The target was the bacterial preprotein translocase subunit SecB.

Target sequence: MNKALQKAIDCLKIRDVYLHSSRASLEDAFEPKYDSDLDKLEVQFKHVVTRSSVLELDEGNRTINLFRVFVELGTRWIISGERKNGDKALEVKAYIEGTMVAEYLMLDDPGPEALNQFAMKNASFHIWPYWREYLTSQSVRMNLPKLVMPTVQFASNQDSD

Starting minibinder sequence: MVIIKVVNGKNPKVEVAPKDLEFYEKHYDVVQKAVSIVANSENTPEGRIEAIQEIARLLILYGLDIWEKFKIDPKTGDLIEEIFIVPKQ

Modelled complex:
């Protein structure tokens, strides 16, 4: 763990995680409940820190600073196909996407480099359980196959709790 | 659509179908920068996460999205990562 990240960890206290926006859909002609070829679906994932910011709240004789990290997350179920001319095409059969916010109370100001390191590396750790629950419940509602999330790329962040 | 294929975090290669050549030509510089970001990243879980986030933030400027697919090569056990650069919906 680098010093900039550790500085931000020491200065930030998780306050909330919430869903800022979401969208989900099946393709019009796709009926997963009745589809016998669900095992042909391929799954793509999106996980992107899109922005972070400090929100200053003034409450008369004191100032409260919140650090907010916006993370765009998504899963798409696709089928790879060939067109008549031999071109490979991806067809999106379903998607579940959303933006989640991790909100932190700033106990002290660790500086912009430390905040950026935290946003890029650590905020996802606090968001991931909420996204996993949301994705799982939405997948069930949409009759989509259960996903096993690829978590191996976050192993070192998980170790640094 | 453009695909950057990465084997065990190394040697990123661009794959583009003929139908996507116009898209690739339009975004050539940003795709090559994405390739460079992957090529120069630390080959650790943290380094890969940083590379993807750096690419994603770059792509925002161009209205582009990033998606990933992972698989294991059954013959070698290699981790194959496919990074999809697509128009944002």
């Amino acid at each position: 763990m680098n010093k900039a990240l550790q500085k931000a960890i020491d200065c930030l206290k998780i306050r909330d995680v919430y869903l800022h926006s979401s969208r989900a859909s099946l393709e019009d002609a796709f009926e997963p409940k009745y589809d016998s070829d669900l095992d042909k679906l391929e799954v793509q994932f999106k996980h992107v820190v899109t922005r972070s910011s400090v929100l200053e709240l003034d409450e008369g004789n004191r100032t409260i600073n919140l650090f907010r990290v916006f993370v765009e997350l998504g899963t798409r179920w696709i089928i790879s196909g060939e067109r008549k001319n031999g071109d490979k095409a991806l067809e999106v059969k379903a998607y579940i996407e959303g933006t989640m916010v991790a909100e932190y109370l700033m106990l002290d100001d660790p500086g912009p480099e430390a905040l950026n390191q935290f946003a890029m590396k650590n905020a996802s750790f606090h968001i991931w359980p909420y996204w996993r629950e949301y994705l799982t419940s939405q997948s069930v509602r949409m009759n989509l196959p259960k996903l096993v999330m690829p978590t191996v790329q976050f192993a070192s962040n998980q170790d640094s709790d | 659509m453009v695909i950057i294929k990465v084997v065990n975090g190394k040697n990123p290669k661009v794959e583009v179908a003929p139908k996507d050549l116009e898209f690739y030509e339009k975004h050539y510089d940003v795709v090559q920068k994405a390739v460079s970001i992957v090529a120069n990243s630390e080959n650790t879980p943290e380094g890969r996460i940083e590379a993807i986030q750096e690419i994603a933030r770059l792509l925002i400027l161009y209205g582009l999205d990033i998606w990933e697919k992972f698989k294991i090569d059954p013959k070698t056990g290699d981790l194959i990562e496919e990074i999809f650069i697509v128009p944002k919906q």

All structures and outcomes described here are computational predictions, untested by experiment.

## Variant 1: I60V

When I60V was introduced into the starting design, predicted binding declined. I60, in the binder's second helix, had only grazed target T50, yet the shorter valine left the model without a reliable binding pose. So light a contact did not explain the loss. The starting sequence remained the working design.

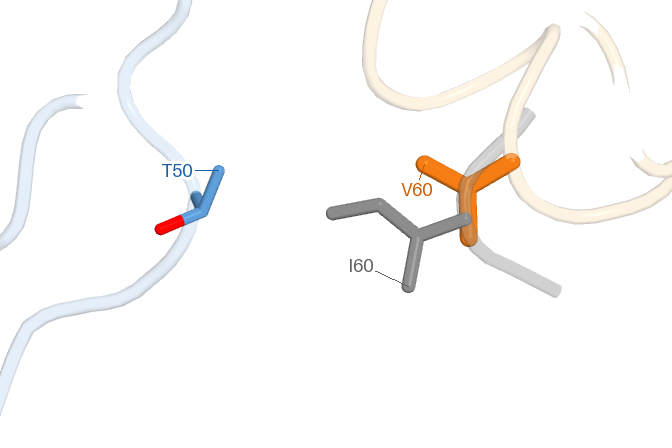
I60V beside target T50, with the old side chain gray, the new one orange and target residues blue. The close-ups each come from a single predicted structure, whose polar contacts are dashed; some don't hold up in repeat predictions, and the text doesn't count them.

## Variant 2: E50D, R57F, I66T, W67Q

Under E50D, R57F, I66T and W67Q, the modelled interface became weaker, and the binder could not be placed reliably. In its second helix, E50 had formed a salt bridge with target K121, and R57 had rested on target M120. In its third strand, I66 had made only light contact, while W67 had lain across target Q44 to K46, G74 to R76 and E97. Losing tryptophan was a plausible cause, although no substitution was isolated. None was kept.

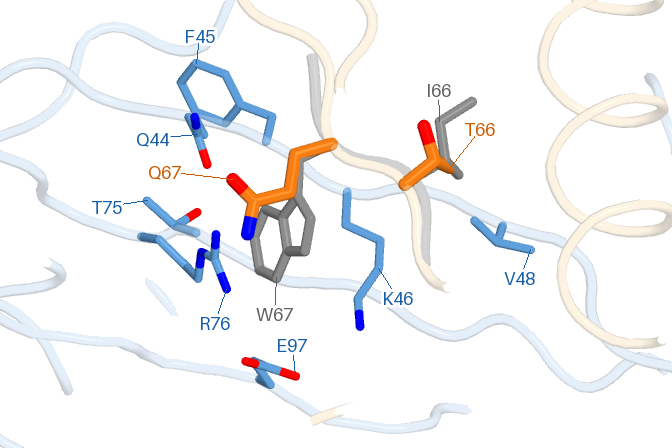
W67Q and I66T, overlaid on the earlier pose, near target Q44, F45, K46 and V48.

## Variant 3: K19E

K19E was classified as neutral for predicted affinity and set aside. K19, in the binder's first helix, had leaned on target D87. Glutamate brought a like charge near that aspartate without evident cost, suggesting that this loop contact mattered little.

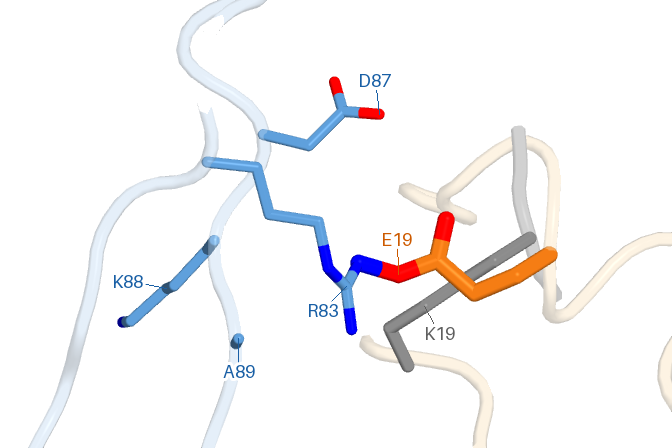
K19E near target R83, D87, K88 and A89.

## Variant 4: E46Y

Modelling E46Y suggested essentially unchanged binding. E46, in the binder's second helix, had just reached target N157. Tyrosine settled against target K121 and F125, and binder R57 gained a hydrogen bond to target N116. The added contacts brought no clear advantage, and glutamate stayed.

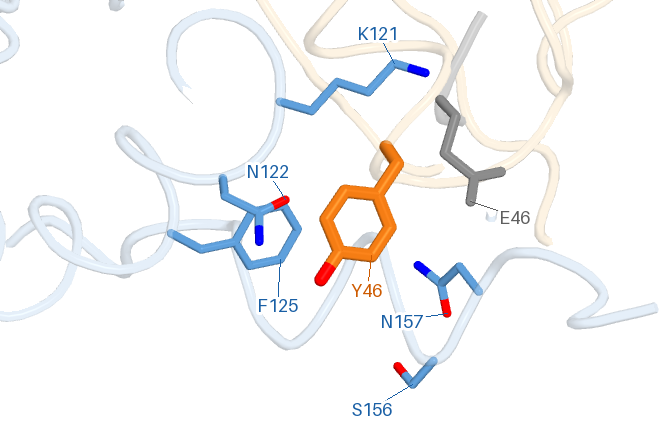
E46Y near target K121, F125 and N157.

## Variant 5: Q53S

When Q53S was introduced, predicted binding improved greatly. Q53, in the binder's second helix, had hydrogen-bonded to target H47 and the V49 backbone while touching V49 and M120. Serine kept only the bond and packing with V49.

The pose shifted, bringing binder E46 against target K121 and F125 and binder E50 against target M120, while binder K88 lost its salt bridge to target E72. The shorter side chain probably let the helix seat better while preserving a backbone hydrogen bond. This variant became the working design.

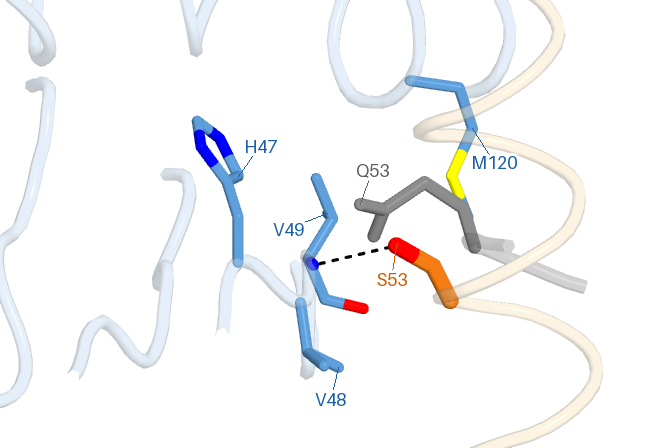
Q53S beside target H47, V48, V49 and M120.

## Variant 6: W67D

Under W67D, the computed interface became much weaker, with no dependable pose. The binder's tryptophan had spread its broad ring over the target strands bearing Q44 to K46, G74 to R76 and E97. A small, charged aspartate presumably could not cover that surface and may have been repelled by target E97. Tryptophan was retained.

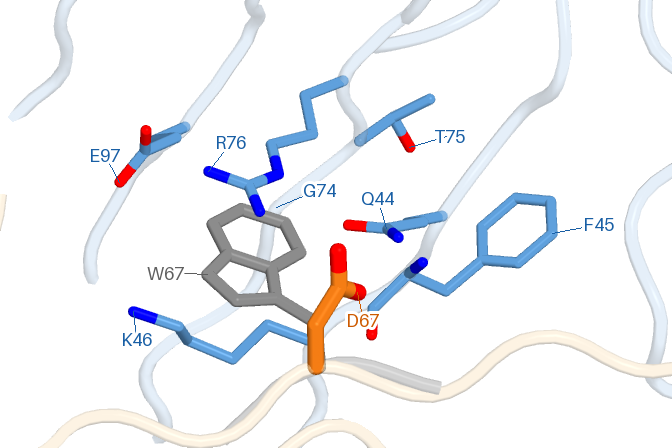
W67D, overlaid on the earlier pose, near target Q44 to K46, G74 to R76 and E97.

## Variant 7: E46R

E46R was predicted to be affinity-neutral and was not adopted. Arginine preserved the glutamate's packing against target K121 and F125 and added hydrogen bonds to target N122 and the K121 backbone. Binder I49 also met target S124. As with tyrosine, the extra contacts seemed to count for little at this position.

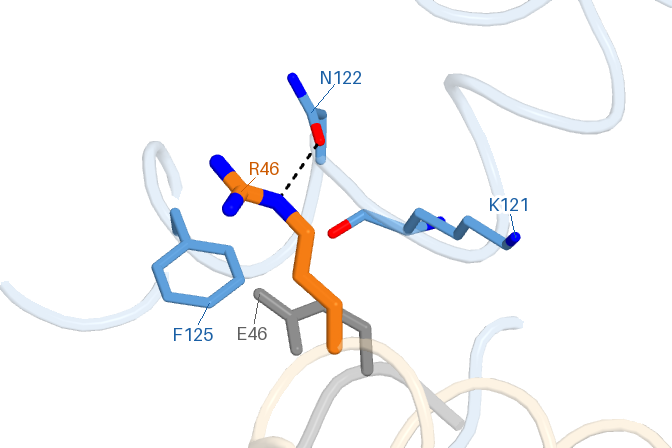
E46R beside target K121, N122 and F125.

## Variant 8: E50H

Modelling E50H suggested much poorer binding. Histidine kept the glutamate's contact with target M120 and added K121, while binder F70 reached target F154. However, binder R57 lost its hydrogen bond to the target V49 backbone. The bulky ring may have disturbed the seating of the helix. The working design was unchanged.

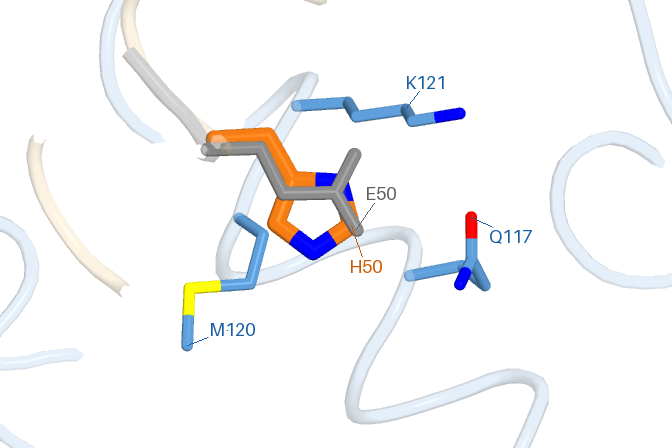
E50H near target Q117, M120 and K121.

## Variant 9: R57V

When R57V was introduced, predicted binding declined. The binder's long arginine had hydrogen-bonded to the backbone of target V49, whereas valine merely brushed target T50. A short hydrocarbon side chain cannot supply that bond, and new packing between binder S53 and target V48 apparently did not compensate. Arginine stayed.

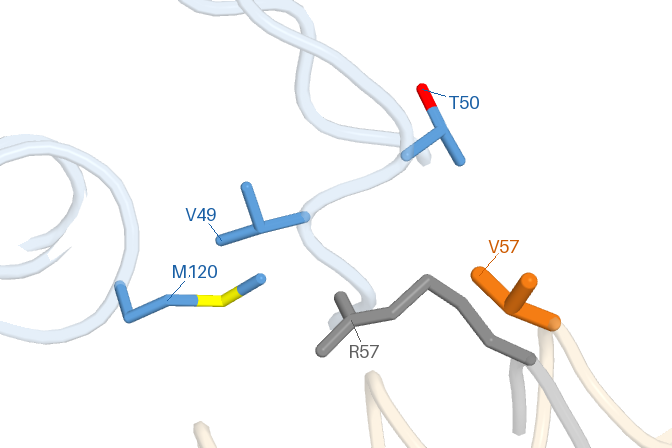
R57V near target V49, T50 and M120.

## Variant 10: K69Q

Under K69Q, the modelled interface became stronger. K69, in the binder's third strand, had formed a salt bridge with target E42. Glutamine instead hydrogen-bonded to target E42 and Q44 and lay against Q44. Elsewhere, binder S53 met target V48, and binder F70 met target F45. An amide both donates and accepts hydrogen bonds, which may have suited this polar patch better than a positive charge. K69Q joined Q53S in the working design.

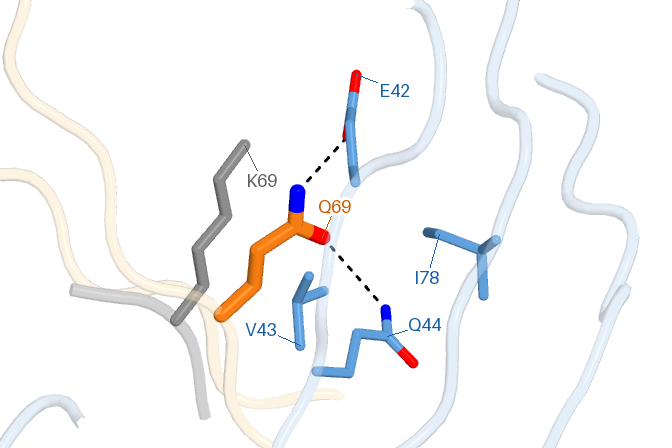
K69Q beside target E42, V43, Q44 and I78.

## Variant 11: F70V

F70V was classified as neutral for predicted affinity and was not kept. In the binder's third strand, phenylalanine had contacted target F45 and P150. Valine retained F45, which binder E68 now also packed against. The aromatic ring thus appeared dispensable.

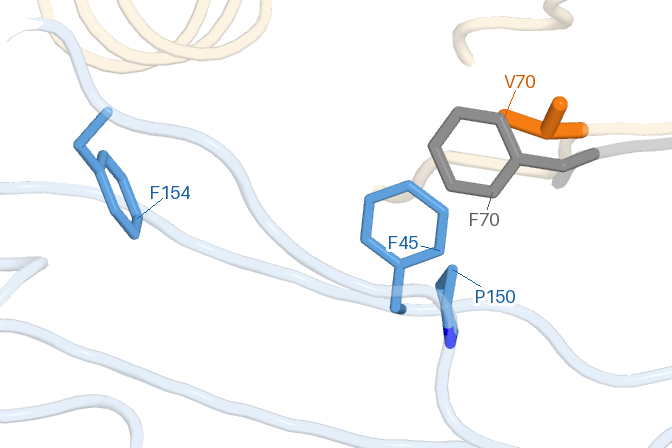
F70V near target F45, P150 and F154.

## Variant 12: Q69H

Modelling Q69H suggested much poorer binding. Histidine gave up the hydrogen bonds to target E42 and Q44 and only skimmed V43. The pose shifted, and binder S53 parted from target V48. The rigid ring probably could not position its polar atoms as the flexible glutamine had, and Q69 remained.

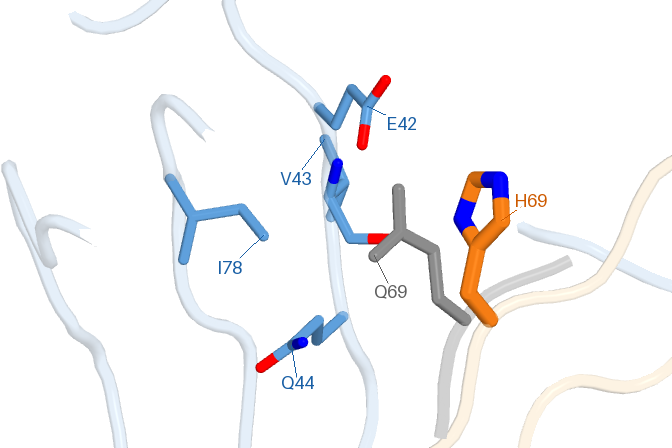
Q69H beside target E42, V43, Q44 and I78.

## Variant 13: I49S, E50P, F84L, K88R

When I49S, E50P, F84L and K88R were introduced together, predicted binding improved. In the binder's second helix, S49 gave up isoleucine's contact with target H47, while P50 stayed against target M120 without glutamate's salt bridge to K121. In the fourth strand, L84 kept target Q44 but lost L90. In a binder loop, R88 formed a salt bridge with target E72, despite lying near the like-charged K46; the lysine it replaced had held no persistent contact.

Binder S53 also gained packing with target M120, and binder R57 touched target T50 and hydrogen-bonded to target N116. Better helix seating or the new salt bridge could have contributed, but no single substitution could be credited. All four were carried forward.

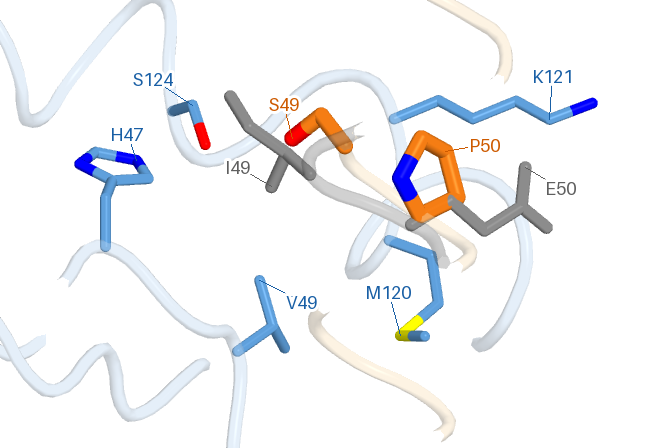
E50P and I49S near target H47, V49, M120, K121 and S124.

## Variant 14: A56G

Under A56G, the computed interface became stronger. A56, in the binder's second helix, had pressed against target V48. Glycine scarcely reached it, but binder R57 gained packing with target V49, while binder D65 came near the like-charged target E97. Although glycine usually destabilizes helices, removing the methyl group may have let this one sit closer to the target strand. A56G entered the working design.

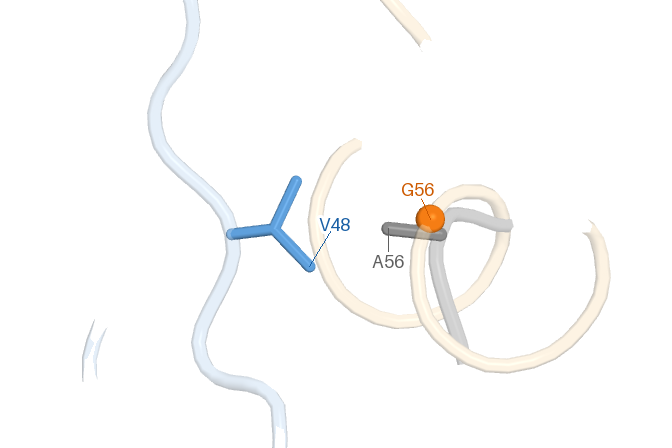
A56G beside target V48.

## Variant 15: S53F

S53F was predicted to be strongly affinity-reducing and was discarded. Phenylalanine reached target H47, M120, S124 and F154 but forfeited serine's packing with V48 and V49 and its bond to the V49 backbone. Binder R57 lost its own bond to that backbone and its contact with target T50, and binder P50 left target M120. The large ring probably wedged the helix away.

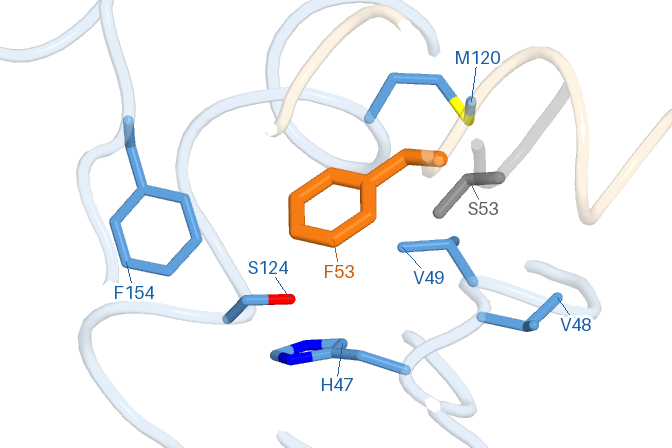
S53F among target H47, V48, V49, M120, S124 and F154.

## Variant 16: I3V, S53T, E54A, F70L

Modelling I3V, S53T, E54A and F70L together suggested poorer binding. Binder T53 kept the hydrogen bond to target V49 but lost V48, and binder P50 and R57 both left target M120. I3V, in the first strand, and E54A, in the second helix, removed faint contacts with target K88 and M120, respectively, while binder L70 just reached target Q153. Threonine's extra methyl group may have crowded the helix, though its effect was not isolated. None was kept.

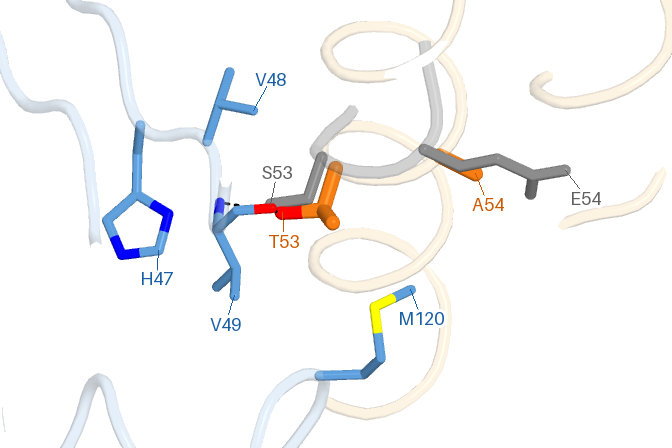
S53T and E54A near target H47, V48, V49 and M120.

## The resulting design

Variant 14 was the best overall, with predicted binding far better than at the start. It carried I49S, E50P, Q53S, A56G, K69Q, F84L and K88R.

Final sequence: MVIIKVVNGKNPKVEVAPKDLEFYEKHYDVVQKAVSIVANSENTPEGRSPAISEIGRLLILYGLDIWEQFKIDPKTGDLIEEILIVPRQ

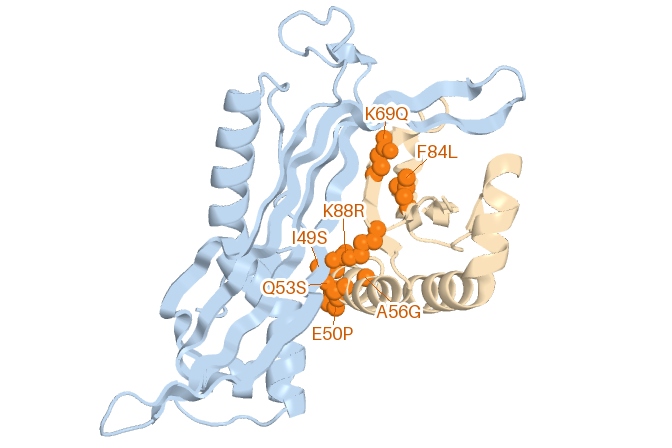
The final complex, with the target pale blue, the binder pale orange and side chains that differ from the start as orange spheres.

The predictions favored a binder that held SecB through its third strand and second helix. On the strand, they favored a broad aromatic W67, backbone pairing between E68 and target F45, and a flexible amide at 69 for target E42 and Q44. On the helix, they favored small residues at 53 and 56, with S53 and the long R57 both bonding to the target V49 backbone, and isoleucine at 60 against target T50. Proline at binder position 50 was accommodated against target M120, though only tested alongside other substitutions.

Binder positions 19, 46 and 70 tolerated the single substitutions tried. The predictions disfavored bulk at 53, histidine at 50 or 69, valine at 57 or 60, and small polar replacements for W67.